The target is a DUF1801 domain-containing protein from Flavobacteriaceae: MKTIDGYIDEASEVTIPIISHLRVLIHKASPEITENIKWNSPSFELDGKIICSIMAFKKHVNFMFSHGKQFRDNPNLLVNIGEKFNMKGIKQITKISDLPDDKILIKYIQEAVRFSKGY

The starting binder is a 120-residue nanobody: QVQLQESGGGLVQAGGSLRLSCAASGSVSSMLAVGWYRQAPGKQRELLASILQYGITLYADSVKDRFTISRDNAKNTVYLQINSLKPEDTAVYYCNSLVLLESGGSAEYWGQGTQVTVSS

Here is the predicted structure of the unmutated complex.
Amino acid sequence: MKTIDGYIDEASEVTIPIISHLRVLIHKASPEITENIKWNSPSFELDGKIICSIMAFKKHVNFMFSHGKQFRDNPNLLVNIGEKFNMKGIKQITKISDLPDDKILIKYIQEAVRFSKGY
Amino acid sequence: QVQLQESGGGLVQAGGSLRLSCAASGSVSSMLAVGWYRQAPGKQRELLASILQYGITLYADSVKDRFTISRDNAKNTVYLQINSLKPEDTAVYYCNSLVLLESGGSAEYWGQGTQVTVSS
């Protein structure tokens, strides 16, 4: 598969809603983000740099940022976290409610974009 | 350029039904998410229903059992079936979509709205 649509076509019924939700939030966070497939996984990129990625397994999804440095340099971005959230991303997502609130997640993605531009 | 066009509104008797359509035209790769909203005179715009590209739906409690959202990806069109209409459903109905552009980015668009008027 060479597209995120192709990736979702092969994904499990459990993970399709999670992948679709994250995809929407990523584009809401930055309209300039483009889609790619790298290492057999959805890659969300800006100016050739990976911002974040989605890795879907049979029963869960991992949502990962390319670098955790934005969280280490800005620890206030880690407010309102669940047990599954860490500086690298959110692991073991089995349902939408495992994610932070949409506005919080959009803020995390926007900070990753800001960091990639050197701000 | 992308445009969203609503259609299917009109005047209907209480208890009746309408099917609203939201069609995207222009340089559209896909509609990632579509929401249907309404705004009655003097009120704020409210979200009624939304649908993601792969059929995940959400409904406001006020319309949950009367409205059904669906999509036809081949036509870049989303539908809202609105049943058992009441005079309080009278409003302008708008669609909103997050669109993947053929140029590779994304953008949010609003339609112009379609009037629904429910007489008692």

Residues are numbered sequentially along each chain, with no antibody numbering scheme. Every structure and binding outcome here is a computed prediction, and none has been measured.

The site is mostly helical, taking in target residues from D5 to K28, and continues through a loop at P31 to I33 into a strand at T34 and E35. The nanobody's CDR1 sets L32 against target R23 and H27, and A33 against V24. CDR2 reaches target D5, I8, I16, P17, S20 and R23, while CDR3 meets V24, H27, P31 and E35. Each variant is built on the baseline, the best design so far, and compared with it.

## Positions 33 and 54

Tighter or looser binding after A33→S and Y54→K?

Prediction: Much tighter.

In CDR1, serine rests against target V24 as alanine does. In CDR2, tyrosine hydrogen-bonds to target D5 and lies against I8 and I16. Lysine gives up that bond, but its long carbon chain still meets both isoleucines, and its positive tip forms a salt bridge with D9. The charge pair is a plausible source of the gain, though the mutations are not tested separately. Both enter the baseline.

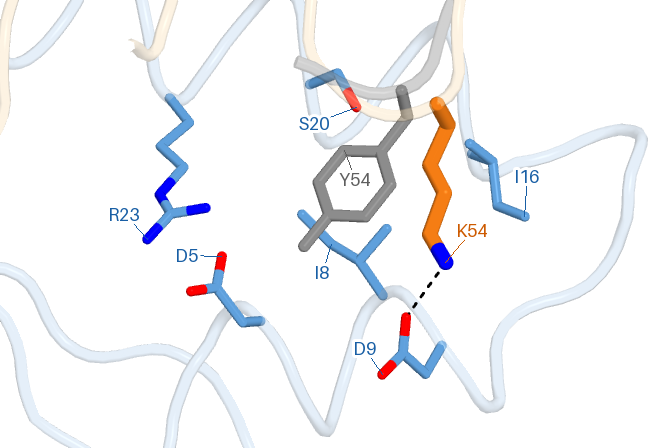
Y54→K beside target D5, I8, D9 and I16, with the old side chain in gray, the new one in orange and target residues in blue. These views use one predicted model apiece and draw its polar contacts as dashes; the text counts only contacts that most of the models share.

## Position 106

Does S106→G damage the interface?

Prediction: Yes, binding likely suffers badly.

This CDR3 serine leans on target H27 and makes a backbone-to-backbone hydrogen bond with P31. Glycine loses both contacts. Its backbone bonds to H27 instead, and binder G104 gains a backbone bond with target E35, but these evidently do not compensate. Glycine's flexibility may also make the loop harder to hold in place. S106 stays.

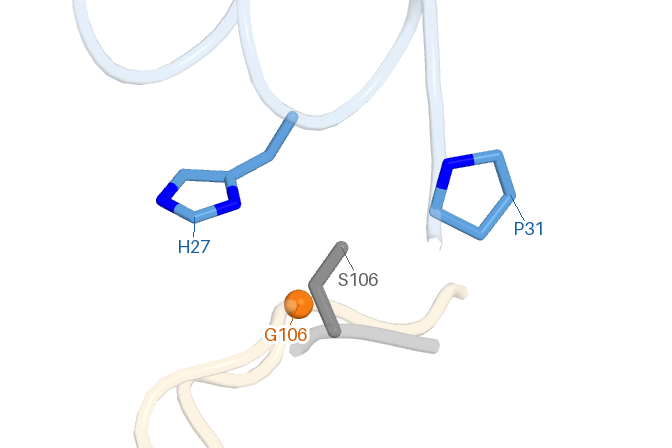
S106→G with target H27 and P31.

## Position 98

What is the verdict on L98→Y?

Prediction: Detrimental.

Leucine, in CDR3, fits against target V24 and H27. Tyrosine leaves both and touches K28 instead. A compact, branched hydrocarbon seems to suit this patch of helix better than a long aromatic side chain, and the baseline keeps it.

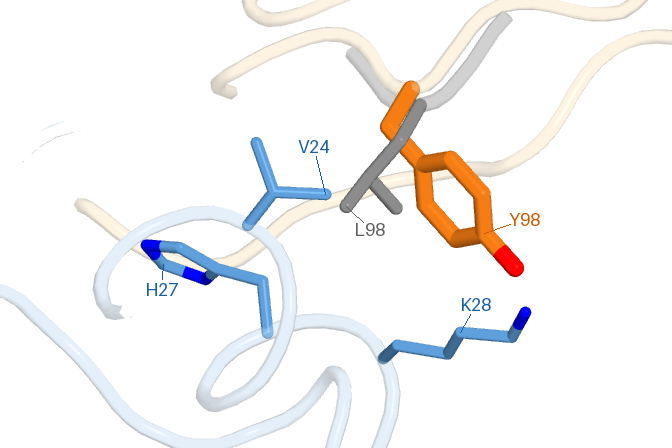
L98→Y with target V24, H27 and K28.

## Positions 33 and 100

Is binding tighter or looser after S33→T and L100→M?

Prediction: Far looser.

In the baseline, S33 touches target V24, and L100 in CDR3 lies against E35. The variant has no reliable modelled placement, so there are no new contacts to read. Threonine adds a branch and methionine removes one; either could upset the fit. Neither is kept.

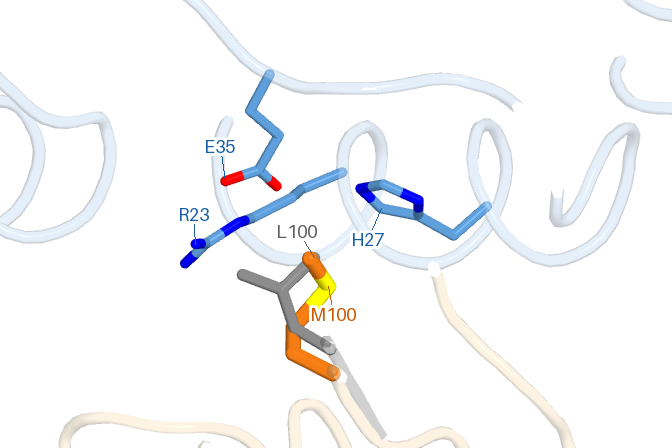
L100→M with target R23, H27 and E35.

## Positions 52 and 98

Do L52→V and L98→Q harm the interface?

Prediction: Yes, binding is expected to weaken greatly.

At CDR2 position 52, the shorter valine trades contact with target S20 for V24. Glutamine at 98 loses V24, but touches H27 and K28 and hydrogen-bonds to the H27 backbone. A new hydrogen bond need not repay the loss of nonpolar packing, although we cannot divide the blame between these mutations. Both leucines remain.

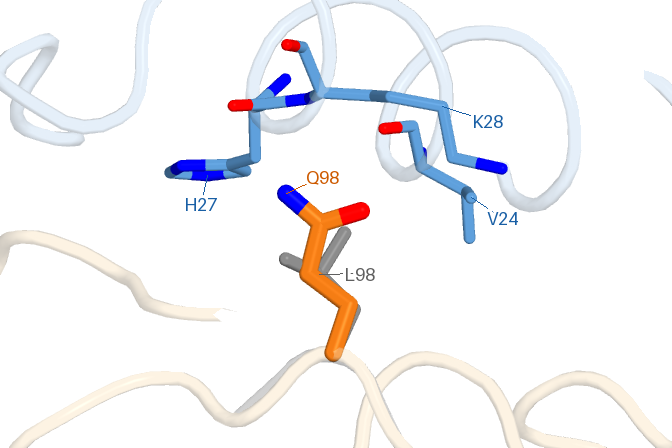
L98→Q with target V24, H27 and K28.

## Position 100

How should we judge L100→W?

Prediction: Strongly detrimental.

Tryptophan keeps leucine's contact with target E35 and adds H27. Elsewhere, binder Y37 gains a hydrogen bond to target K28, binder L58 meets H21, and binder L98 reaches K28. These added contacts do not explain the loss. The large ring may be awkward to accommodate, but that is a guess. L100 stays.

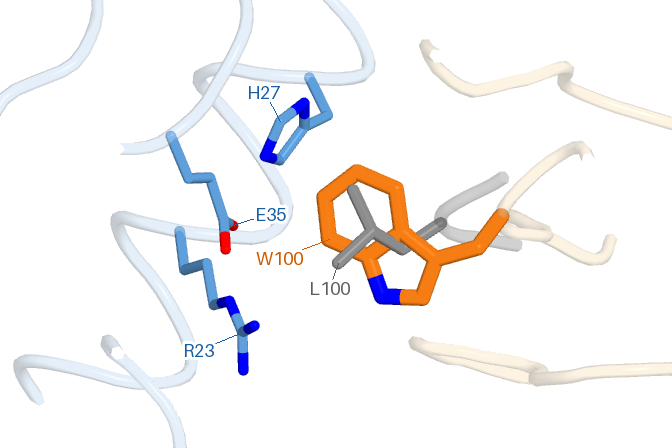
L100→W with target R23, H27 and E35.

## Positions 58 and 106

Tighter or looser with L58→N and S106→T?

Prediction: Looser, by a wide margin.

Neither leucine nor asparagine at CDR2 position 58 touches the target consistently here. Threonine at 106 preserves the packing on target H27 and the backbone bond with P31. The contacts therefore leave the result unexplained, and either mutation could be responsible. Both are dropped.

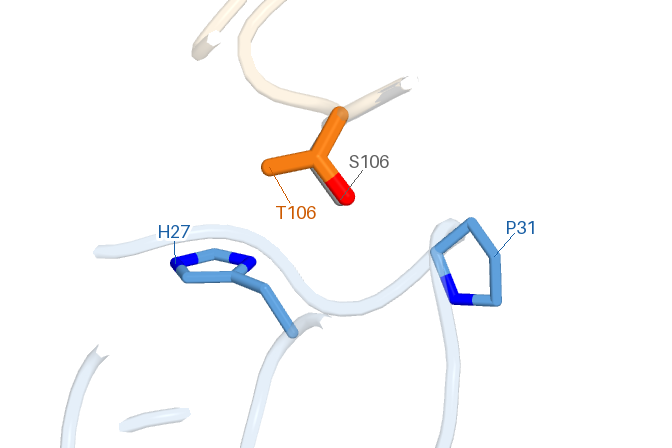
S106→T with target H27 and P31.

## Position 54

Does K54→R hurt the interface?

Prediction: No, it likely benefits binding.

Arginine keeps the salt bridge with target D9, though lysine's packing on I8, D9 and I16 is lost. Elsewhere, framework Y37 gains a hydrogen bond to target K28, binder L58 settles against H21, and binder L100 reaches H27. Arginine's broad, flat charged group may pair with aspartate in a way that seats the whole nanobody better. Similar gains accompany L100→W, however, so they are no guarantee in themselves. R54 joins the baseline.

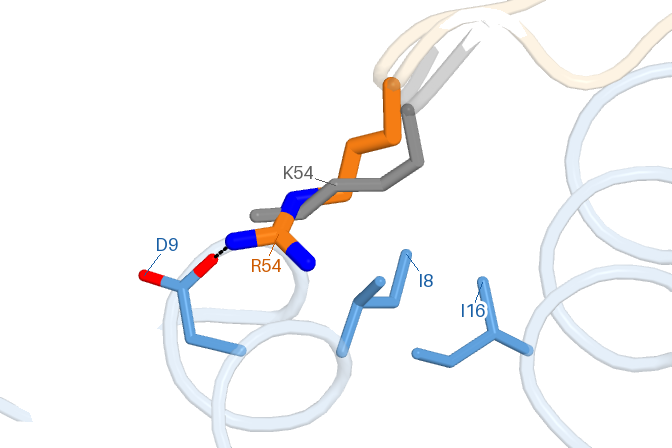
K54→R with target I8, D9 and I16.

## Position 33

And the verdict on S33→I?

Prediction: Highly detrimental.

Serine now only grazes target V24. Isoleucine packs against it, an apparently natural hydrophobic match, and binder R54 gains a hydrogen bond to the target's I8 backbone. Yet binder Y37 loses target K28, L58 loses H21, and L98 loses H27. The extra bulk probably acts as a wedge, shifting the nanobody at the expense of other contacts. Serine is retained.

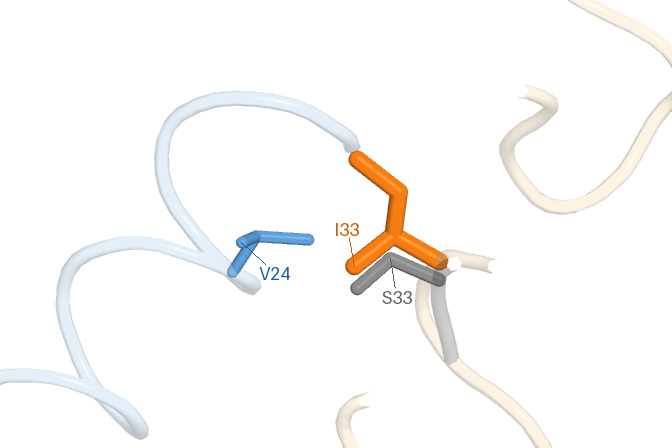
S33→I with target V24.

## Positions 52 and 105

Do L52→N and G105→M make binding tighter or looser?

Prediction: Much looser.

Binder L52 lies across target S20 and H21, while G105 in CDR3 just brushes P31, I33 and T34. No dependable arrangement emerges for the variant. Asparagine removes a nonpolar surface, and methionine may crowd the target's loop, but their effects cannot be separated. The baseline stands.

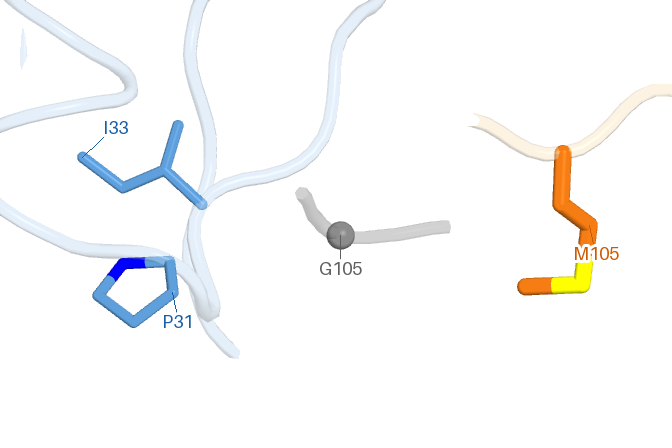
G105→M laid onto the earlier design's pose, with target P31 and I33.

## Positions 32 and 108

Does the interface suffer from L32→A and E108→V?

Prediction: Yes, probably severely.

Binder L32 covers target R23 and H27, whereas E108 in CDR3 makes only glancing contact with K28. The variant cannot be positioned with confidence. Alanine would strip away most of leucine's packing surface, and valine would remove a negative charge near a lysine. Either could matter, and neither is carried forward.

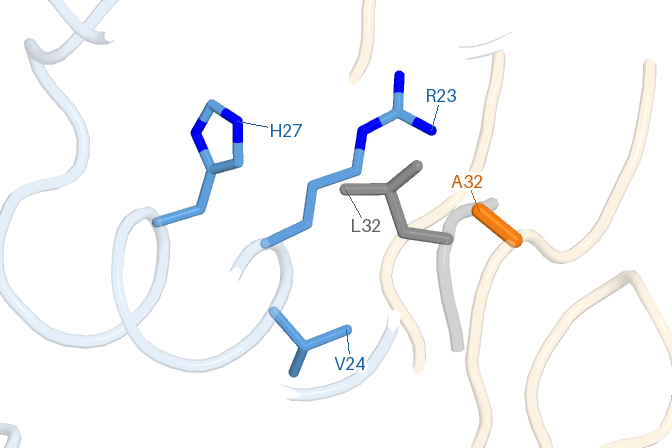
L32→A laid onto the earlier design's pose, with target R23, V24 and H27.

## Position 54

What is the verdict on R54→E?

Prediction: Very detrimental.

Arginine pairs with target D9. Glutamate reverses the charge, and the complex no longer has a trustworthy predicted geometry. Losing the salt bridge and placing an acid beside another acid is the likely cause. This agrees with arginine's gain over lysine in that both favored residues are positive. R54 stays.

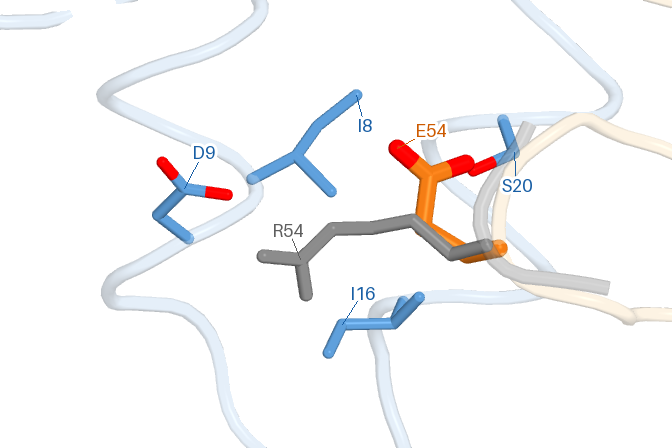
R54→E laid onto the earlier design's pose, with target I8, D9, I16 and S20.

## Positions 99 and 105

Tighter or looser binding after V99→T and G105→S?

Prediction: Tighter.

Both mutations are in CDR3. Position 99 has no lasting target contact before or after. Serine at 105 keeps glycine's light touch on target P31, I33 and T34 and extends it to H27 and E32. Binder G104 gains a backbone-to-backbone hydrogen bond with target E35, while binder L100 loses H27. The loop may be settling more favorably along the target's strand, but neither mutation can be credited alone. Both pass into the baseline.

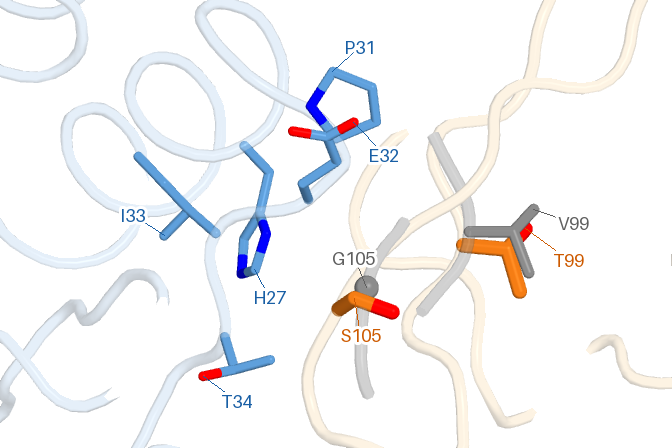
G105→S and V99→T, with target H27, P31, E32, I33 and T34.

## Positions 32 and 52

Do L32→D and L52→N damage the interface?

Prediction: Yes, binding likely falls sharply.

The leucines rest on the target's helix, L32 against R23 and L52 against S20 and H21. Aspartate might seem a good partner for R23, yet the variant finds no convincing placement. Making both positions polar probably sacrifices useful packing, since polar groups must shed water to enter an interface. Their separate costs are unknown, and both leucines stay.

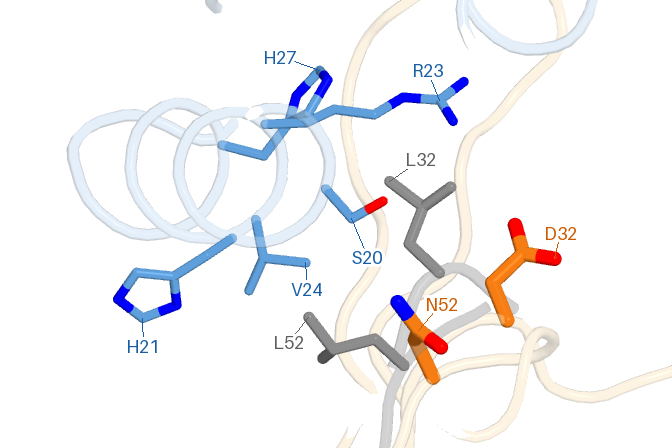
L52→N and L32→D laid onto the earlier design's pose, with target S20, H21, R23, V24 and H27.

## Position 100

How does L100→R fare?

Prediction: It is strongly detrimental.

Where leucine simply lies against target E35, arginine forms salt bridges with E35 and D5. It also brings its charge close to target R23, and binder G104 loses its backbone bond with E35. Repulsion and a disturbed loop may outweigh the new pairs. Since uncharged tryptophan also does poorly, size may matter here too. Leucine is kept.

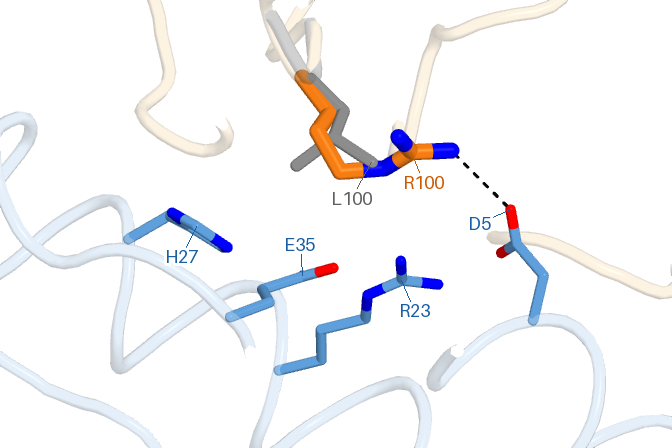
L100→R with target D5, R23, H27 and E35.

## Positions 32 and 98

Is binding tighter or looser after L32→P and L98→R?

Prediction: Far looser.

Binder L32 contacts target R23, and binder L98 contacts V24 and H27. The variant's position on the target is too uncertain to assign contacts. Proline could distort CDR1, and arginine would put a positive charge on a partly nonpolar patch near target K28. Either may contribute, and both are set aside.

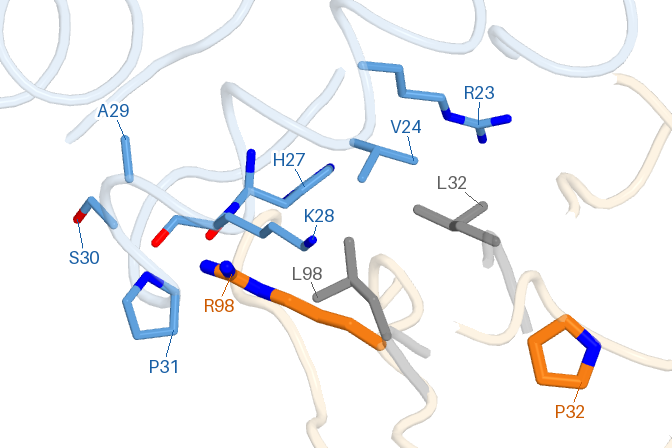
L98→R and L32→P laid onto the earlier design's pose, with target R23, V24, H27, K28 and P31.

## What does this target want?

The best design carries A33→S, Y54→R, V99→T and G105→S: QVQLQESGGGLVQAGGSLRLSCAASGSVSSMLSVGWYRQAPGKQRELLASILQRGITLYADSVKDRFTISRDNAKNTVYLQINSLKPEDTAVYYCNSLTLLESGSSAEYWGQGTQVTVSS

It has a confidently modelled interface and is predicted to bind far better than the starting nanobody.

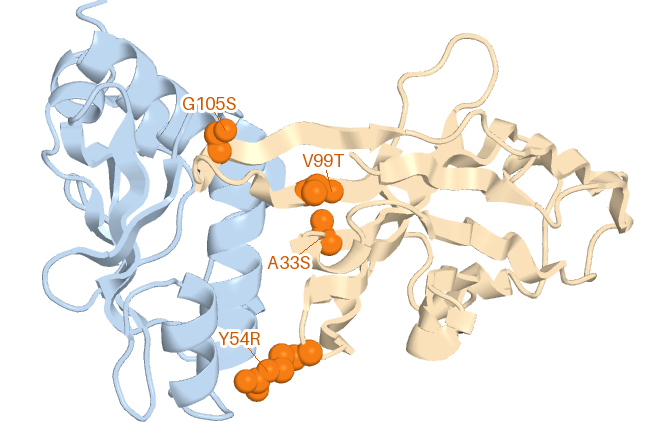
The whole final complex, with the target in pale blue, the binder in pale orange and side chains that differ from the start as orange spheres.

The predictions favor a positive side chain at binder position 54, facing target D9, with arginine ahead of lysine. Beside it, binder Q53 hydrogen-bonds to target D5 and R23, and binder I56 covers I16 and P17, though neither is varied here.

Across the helical face and its edge, they favor leucines: binder L32 on target R23, L52 on S20 and H21, L58 on H21, L98 on V24 and H27, and L100 on E35. The evidence is most direct at 98 and 100, because the others change only in pairs. Framework Y37 adds a hydrogen bond to target K28.

Small residues are favored where the chains come close. Binder S33 sits against target V24, G104 bonds to the E35 backbone, and S106 holds H27 and the P31 backbone. S105 is favored together with T99.

The predictions argue against a negative charge at 54, bulk at 33, tyrosine at 98, tryptophan or arginine at 100, and glycine at 106. On this surface, an added contact appears to help only when the rest of the interface can stay well seated.